# Designing a minibinder against a Brassicales C2 domain-containing protein

The target is a C2 domain-containing protein from Brassicales.

Target sequence, possibly a single domain of the protein: MEDLVGLLRIRVKRGMNLVSRDSQSSDPFVVVTMGSQTLKTHRVENNCNPEWNDELTLAFNDHNQPVILEVYDKDTFTSHDKMGDAEIDIRPFLEIQAMGLQDLPDGTEVKRVKPSTDNCLAQESRIAFSNGKIVQDMVLKLRNVESGDVEIQIEWISVP

Starting minibinder: ELSLYRLIELMRHARSAEDAERYYRELRRRLAEKLRASGDKIDKRIQRAMFKSLRRLFRERMERIRRQ

Co-folded model of the target and the binder:
């Protein structure tokens, strides 16, 4: 039995100042996991500031599973060769989304989430009303690496 | 203690008016407490919209219960 609550759409926009793990080039791509779900962006050849602009859609079933973002070099597929990672903290987003806000002007800011030791935000993250939906823009500071950030946007897709 | 998210989902799926009313009262209390704790970070217009939306969700659930 499937307990689907909704769909979480993550637009993986770009990486910024990503590291190179060898002396030649990086062909970075992003992997997002939640539970048994694994989704990947396309790779961008020879670029430490890639623009992926891929939309990755996760089925959300509310099993309290973390959403993990990892960056990999195409030439290296092991955890030893990854270019950093972050947890995407969706809890503030889910709270606002569940309230079902309606009829706010386009662009209305609903909440700002500050960087803290408990999240991977590189800067304040805006939750706003856009085209009848709640969206959240995030810049994630990658862990386990000397440098690198990833910019994403998340939104919710309701299912009947 | 349940999160606001969980409490909203419980109210939206409550099968009795008594449960829906109980969840709604707790939601209003906890949202007010959370907004007070955050100080002046959230615009009062947005705060009013949050309470208005919770009331609409509650009324929608109560209507569905009444139809049963």
């Amino acid at each position: 039995m499937e307990d689907l609550v909704g769909l979480l759409r993550i637009r993986v926009k770009r990486g910024m100042n990503l590291v190179s793990r060898d002396s030649q080039s990086s062909d970075p791509f992003v992997v997002v996991t939640m539970g048994s779900q694994t989704l990947k962006t396309h790779r961008v050849e020879n670029n430490c500031n890639p623009e992926w602009n891929d939309e990755l859609t996760l089925a959300f079933n509310d099993h309290n599973q973390p959403v993990i973002l990892e960056v990999y070099d195409k030439d290296t597929f092991t955890s030893h060769d990854k270019m950093g990672d972050a947890e995407i903290d969706i809890r503030p987003f889910l709270e606002i989304q569940a309230m079902g806000l309606q009829d706010l002007p386009d662009g209305t800011e609903v909440k700002r989430v500050k960087p803290s030791t408990d999240n991977c935000l590189a800067q304040e993250s805006r939750i706003a009303f856009s085209n009848g939906k709640i969206v959240q823009d995030m810049v994630l500071k990658l862990r386990n690496v000397e440098s690198g950030d990833v910019e994403i946007q998340i939104e919710w897709i309701s299912v009947p | 203690e349940l999160s606001l998210y969980r409490l909203i989902e419980l109210m939206r799926h409550a099968r009795s008016a008594e449960d829906a009313e109980r969840y709604y009262r707790e939601l209003r209390r906890r949202l007010a407490e959370k907004l007070r704790a955050s100080g002046d970070k959230i615009d009062k217009r947005i705060q009013r919209a949050m309470f208005k939306s919770l009331r609409r969700l509650f009324r929608e659930r109560m209507e569905r219960i009444r139809r049963q």

All structures and binding outcomes described here come from computational predictions rather than measurements.

## Helix 1 and the surface around target M99

Round 1 makes the binder replacements L4F, Y5M, R6A and I46M. According to the structural model, they greatly decrease binding to the target. In the starting binder's helix 1, L4 rests on target E95, Y5 lies against target D62, L94 and A98, and R6 forms a salt bridge with D62. From helix 3, I46 meets target L104, T108 and V110. The variant has no reliable pose, so no single replacement can be blamed.

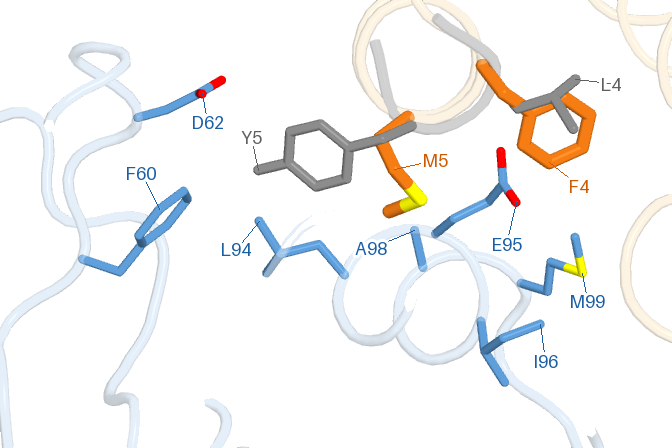
Y5M and L4F overlaid on the earlier pose near target D62, L94, E95 and A98, with old side chains gray, new ones orange and target residues blue. Throughout, dashed lines are the polar contacts of just the one model drawn; the text follows the consensus of the predictions, so the two can differ.

Round 2 tries L4E, L31E, M50R and R56Q on the starting binder. Predicted affinity falls steeply. Originally, M50 in helix 3 sits against target M99, L31 in helix 2 grazes it, and R56 hydrogen-bonds to target G100 and Q102. The variant cannot be placed with confidence, but surrounding a nonpolar methionine with charges is a plausible problem, since charged groups are costly to strip of water.

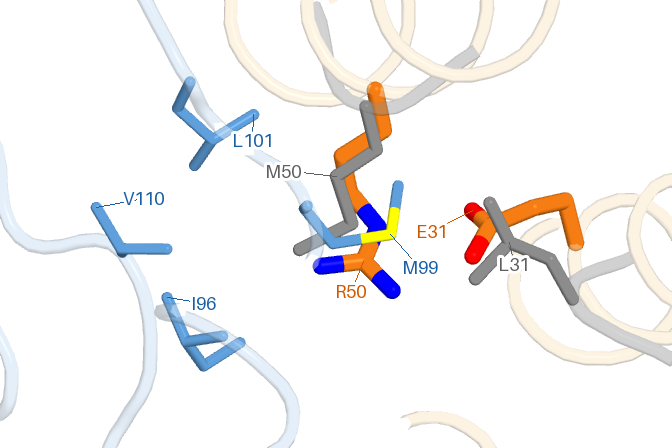
M50R and L31E beside target I96, M99, L101 and V110.

Round 3 combines I8Y, R56M and L57F. We'd expect binding to be much weaker than that of the starting design, still the best so far. Binder I8 fits against target A98 and M99, while binder L57 only brushes them. Aromatic rings may crowd this spot, though without a dependable pose that remains a guess.

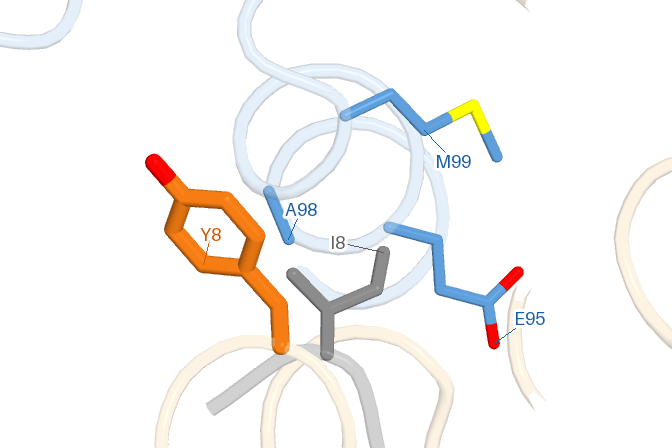
I8Y with target E95, A98 and M99.

Round 4 changes the same binder positions with I8G, R56N and L57F. The model again indicates a large loss of binding and settles on no clear pose. Glycine removes the side chain that covered target A98 and M99, and it tends to loosen helices. Position 8 may need a medium-sized side chain, but both rounds also introduce F57 and remove R56, so its role is not isolated.

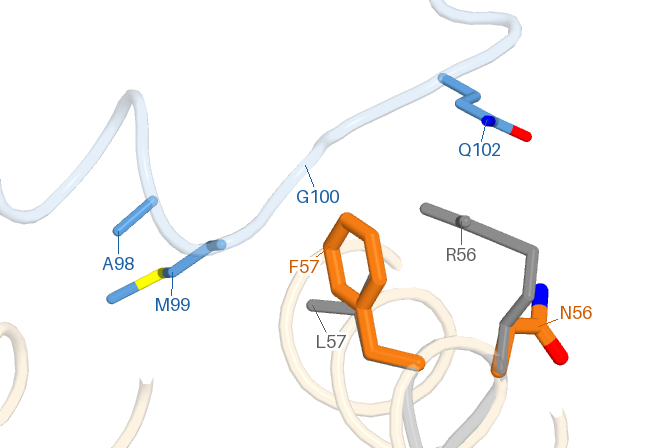
L57F and R56N overlaid on the earlier pose near target A98, M99, G100 and Q102.

## Helix 3 and the loop leading into it

Round 5 introduces K34H, R45M, I46W and S53F. Computed affinity drops far below the starting design's. Binder K34, in helix 2, originally pairs with target E95, and R45 skims target T108. Binder S53 hydrogen-bonds to the backbone of target M99 and G100, which a phenylalanine side chain cannot do. No trustworthy pose emerges, perhaps because the rings at 46 and 53 hold helix 3 away from the target.

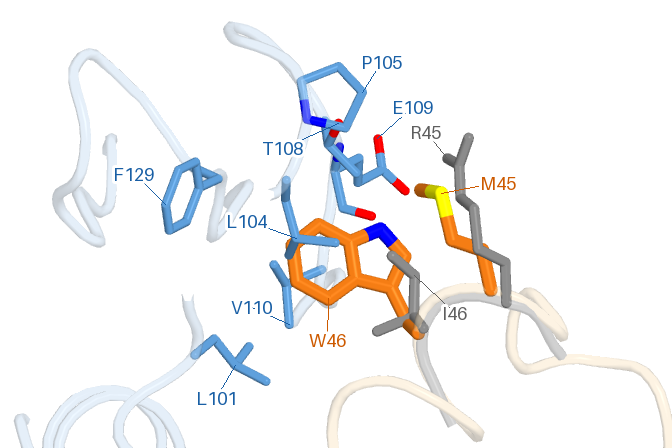
I46W and R45M overlaid on the earlier pose near target L104, P105, T108 and V110.

Round 6 makes E1R, G39E and K41P. We'd expect stronger binding than the starting design's, and this becomes the best design so far, with all three carried forward. None of these binder positions touches the target steadily before or after, so contacts don't explain the gain. Proline at the start of helix 3 might help set the local backbone shape.

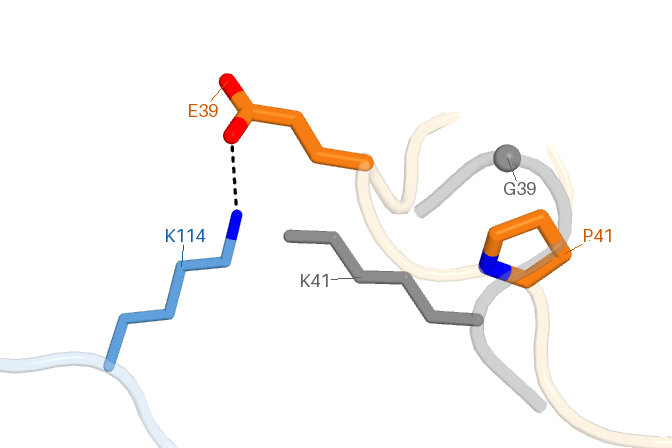
G39E and K41P near target K114, with the old binder overlaid on the new pose.

## Binder position 5 and target L94

Round 7 adds Y5L, E9Q, D40N and A49Q. According to the structural model, binding decreases sharply. Binder L5 keeps target L94 but loses the tyrosine's contacts with D62 and A98. Binder N40 gives up a salt bridge to target K114, while hydrogen-bonding to the backbone of target R112. Binder Q9 bonds to target D62 and Q49 leans on target L104, but these additions apparently fail to compensate.

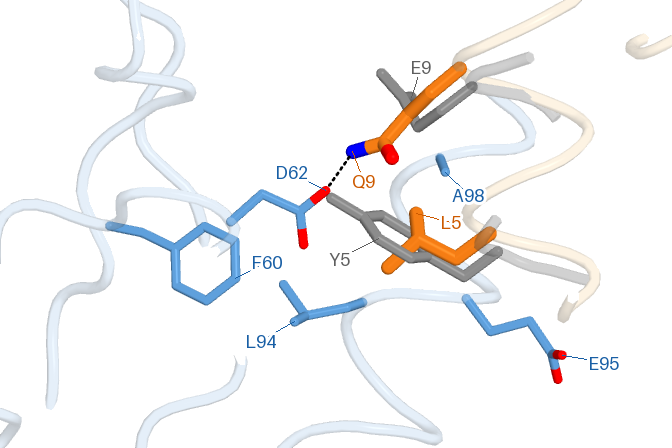
Y5L and E9Q with target F60, D62, L94 and A98.

Round 8 tests L4Y, Y5A and E39N. Relative to the round 6 design, predicted affinity falls a long way, and the pose is uncertain. Alanine is too short to span target D62, L94 and A98 as binder Y5 does. That is a likely contributor, although the larger residue at binder position 4, next to target E95, could also matter.

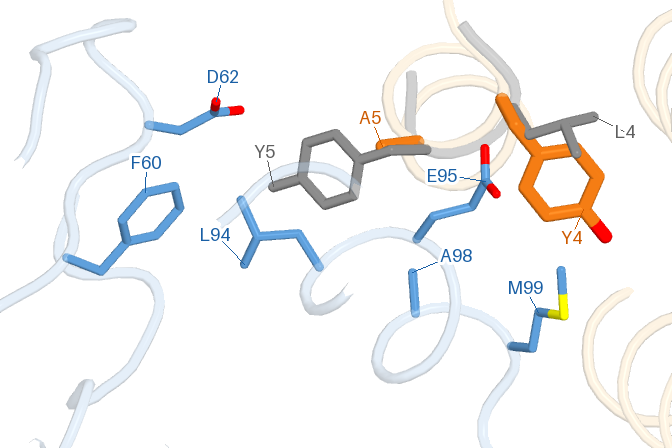
Y5A and L4Y overlaid on the earlier pose near target D62, L94, E95 and A98.

Round 9 brings Y5F, E9M, E39V and D40R. We'd expect binding on par with the best design so far, which stays unchanged. Binder F5 retains target L94 and A98 and reaches F60 instead of D62, suggesting that the ring matters more than the hydroxyl. Binder M9 and V39 make only glancing contacts. In the binder's loop, R40 exchanges the salt bridge to target K114 for one to E124, but sits near the like charge of target R112.

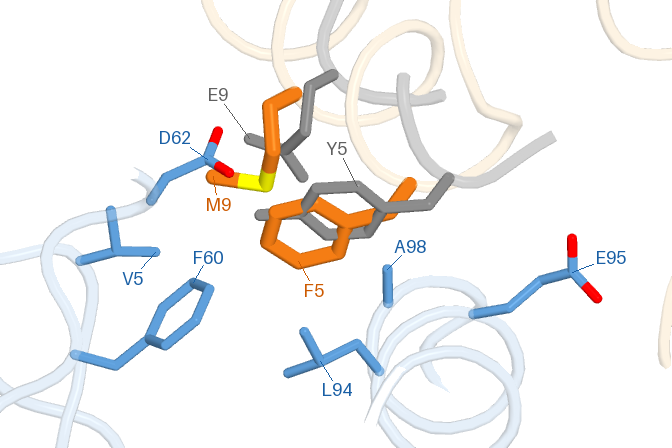
Y5F and E9M with target V5, F60, D62, L94 and A98.

## The target stretch from A98 to V110

Round 10 changes helix 3 with R45L, I46V, S53G and L57Q. The model predicts increased binding, and all four are carried forward in the new best design so far.

Where binder R45 had no steady partner, L45 lies on target L104 and P105, a good nonpolar match, and binder A49 now settles on L104 too. Binder Q57 trades leucine's packing on target M99 for hydrogen bonds to the backbone of A98 and M99, a job its amide suits. There are losses as well: V46 keeps only target V110, G53 lacks serine's hydrogen bonds, binder L54 eases off target M99, and binder D40 loses its salt bridge. The smaller side chains may let the helix reseat, but the credit belongs to the set.

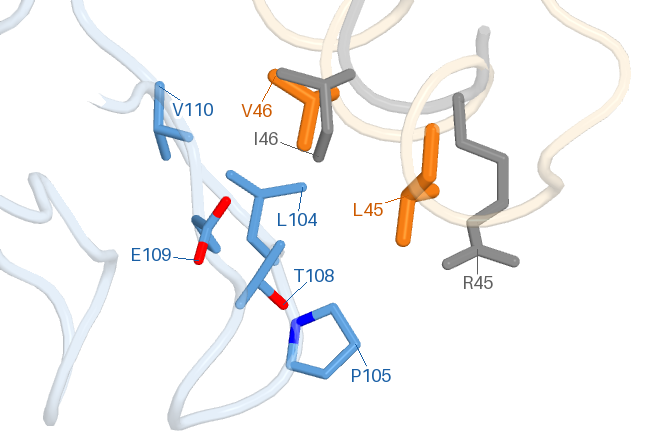
I46V and R45L with target L104, P105, T108 and V110.

Round 11 applies Y5W, R6T, L31A and Q57I. Modelled affinity falls far below the round 10 design's. Binder W5 still covers target L94 and A98 and adds a hydrogen bond to H63, but neither it nor T6 holds target D62. Binder I57 packs against target M99 without the backbone hydrogen bonds, and A31 loses a faint touch on M99. The salt bridge from binder K34 to target E95 also goes. The lost polar contacts plausibly outweigh the new interactions.

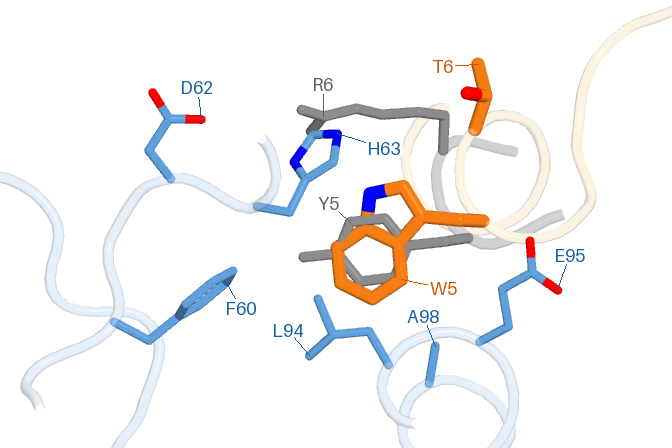
Y5W and R6T with target D62, H63, L94 and A98.

Round 12 makes R25G, L54I and E63A. We'd expect binding to match the best design so far, and the replacements are not kept. Binder positions 25 and 63 have no lasting target contact in either version, and I54 brushes target M99 as lightly as leucine does. These positions seem peripheral to the interface.

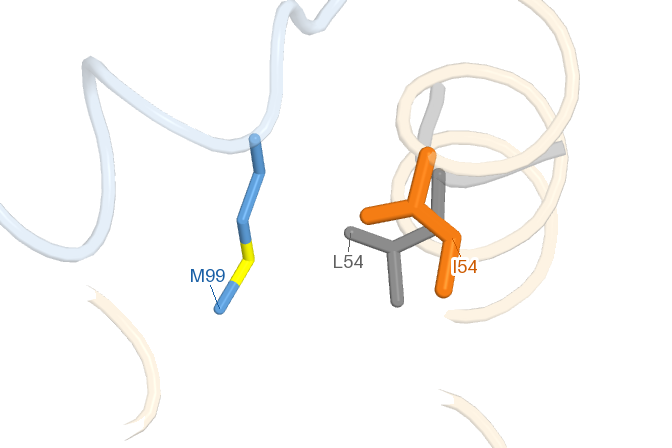
L54I beside target M99.

## The acidic target residues D62 and E95

Round 13 tries Y5R, R6H, A49M and G53L. According to the structural model, binding decreases greatly, with no convincing pose. Binder R5 would bring charge to nonpolar target L94 and A98, while a mostly neutral H6 is a poor substitute in the salt bridge with target D62. On helix 3, M49 and L53 add bulk where small residues face target L104, M99 and G100. Any of these could contribute.

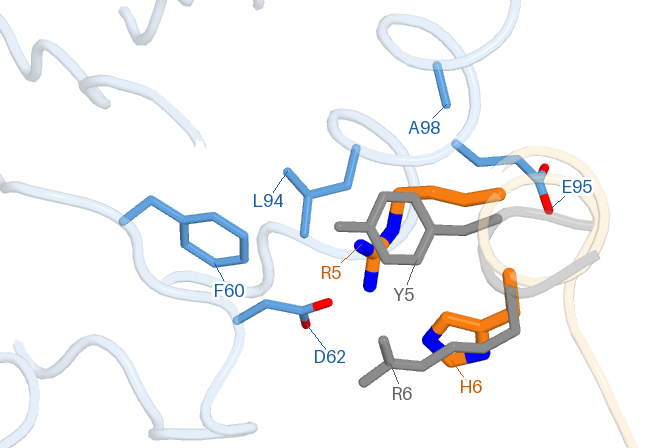
Y5R and R6H overlaid on the earlier pose near target D62, L94 and A98.

Round 14 combines R6Q, K34M and Q57R. Predicted affinity drops sharply against the best design so far. Binder Q6 and M34 lose the salt bridges to target D62 and E95, respectively. Binder R57 still hydrogen-bonds to the backbone of target A98, but no longer to M99. Since binder Y5 remains in contact, its ring appears insufficient without the surrounding polar interactions.

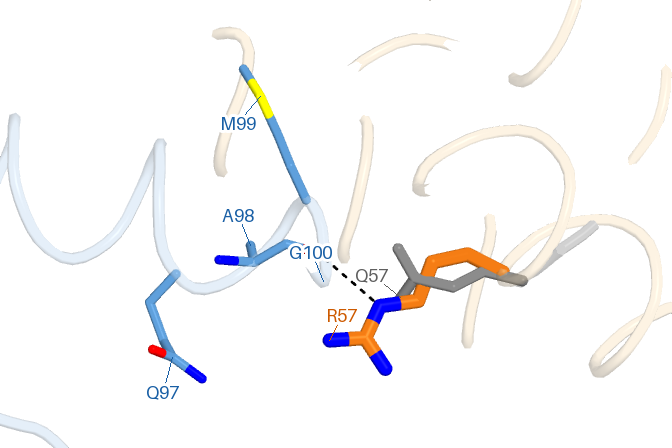
Q57R with target Q97, A98, M99 and G100.

Round 15 introduces Y5M, I42P, L45A and A49L. We'd expect much weaker binding than the round 10 design's. Binder M5 keeps target L94 and A98 but loses tyrosine's hydrogen bond and packing with D62, and the unchanged R6 loses its salt bridge too. Binder A45 no longer reaches target L104 and P105, while L49 stays on L104 and P42 only grazes V110. Both helix 1 and helix 3 thus seem to lose part of their grip.

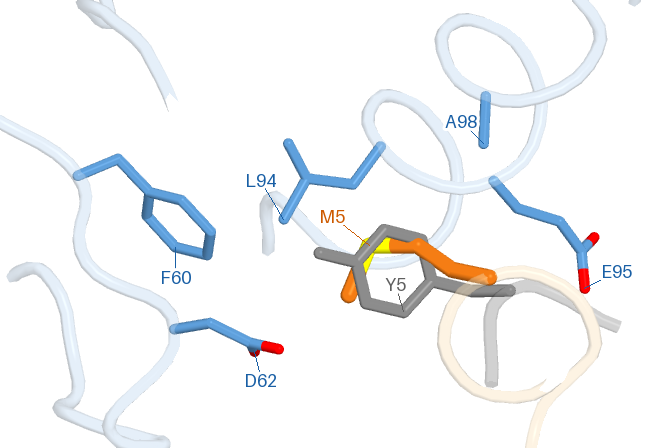
Y5M with target F60, D62, L94 and A98.

Round 16 tests K34Y, I42T and R56E. The model leaves binding essentially unaffected, so these are not adopted. Binder Y34 gives up the salt bridge to target E95 but turns a like-charge approach to target K111 into a hydrogen bond. Binder E56 loses target G100 and Q102, and position 42 remains marginal. New salt bridges from binder D40 and K52 to target K114 and D103 may offset the losses. Neither K34 nor R56 looks indispensable, which cautions against blaming them alone for earlier drops.

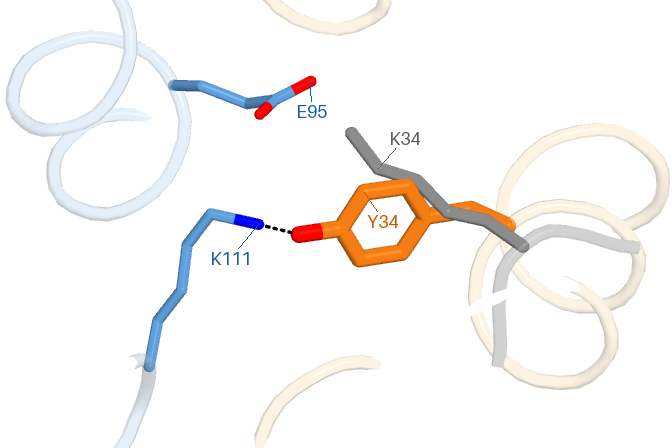
K34Y with target E95 and K111.

## The interface as a whole

The overall best is the round 10 design, carrying E1R, G39E, K41P, R45L, I46V, S53G and L57Q. It is predicted to bind far better than the starting design.

Final sequence: RLSLYRLIELMRHARSAEDAERYYRELRRRLAEKLRASEDPIDKLVQRAMFKGLRRQFRERMERIRRQ

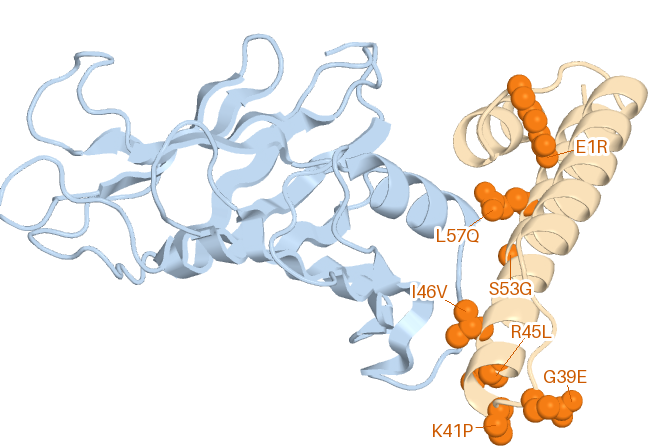
The final complex, with the target pale blue, the binder pale orange and side chains that differ from the start as orange spheres.

On binder helix 1, the predictions favor tyrosine or phenylalanine at position 5 against target L94 and A98, arginine at 6 to pair with target D62, and aliphatic L4 and I8 along target E95, A98 and M99. Every variant that replaces R6, or gives position 5 anything else, has much weaker predicted binding, although always alongside other replacements.

On helix 3, they favor nonpolar L45, V46, A49 and M50 across target M99, L101, L104, P105 and V110, a small residue at 53, and glutamine at 57 to hydrogen-bond with the target backbone. Binder positions 34, 40 and 56 appear more negotiable when other polar contacts can form, and R1, E39 and P41 are favored as a group without steady contacts.

The predictions argue against adding bulk at binder positions 49 and 53, crowding target M99 with charges or aromatic rings, and letting go of target D62.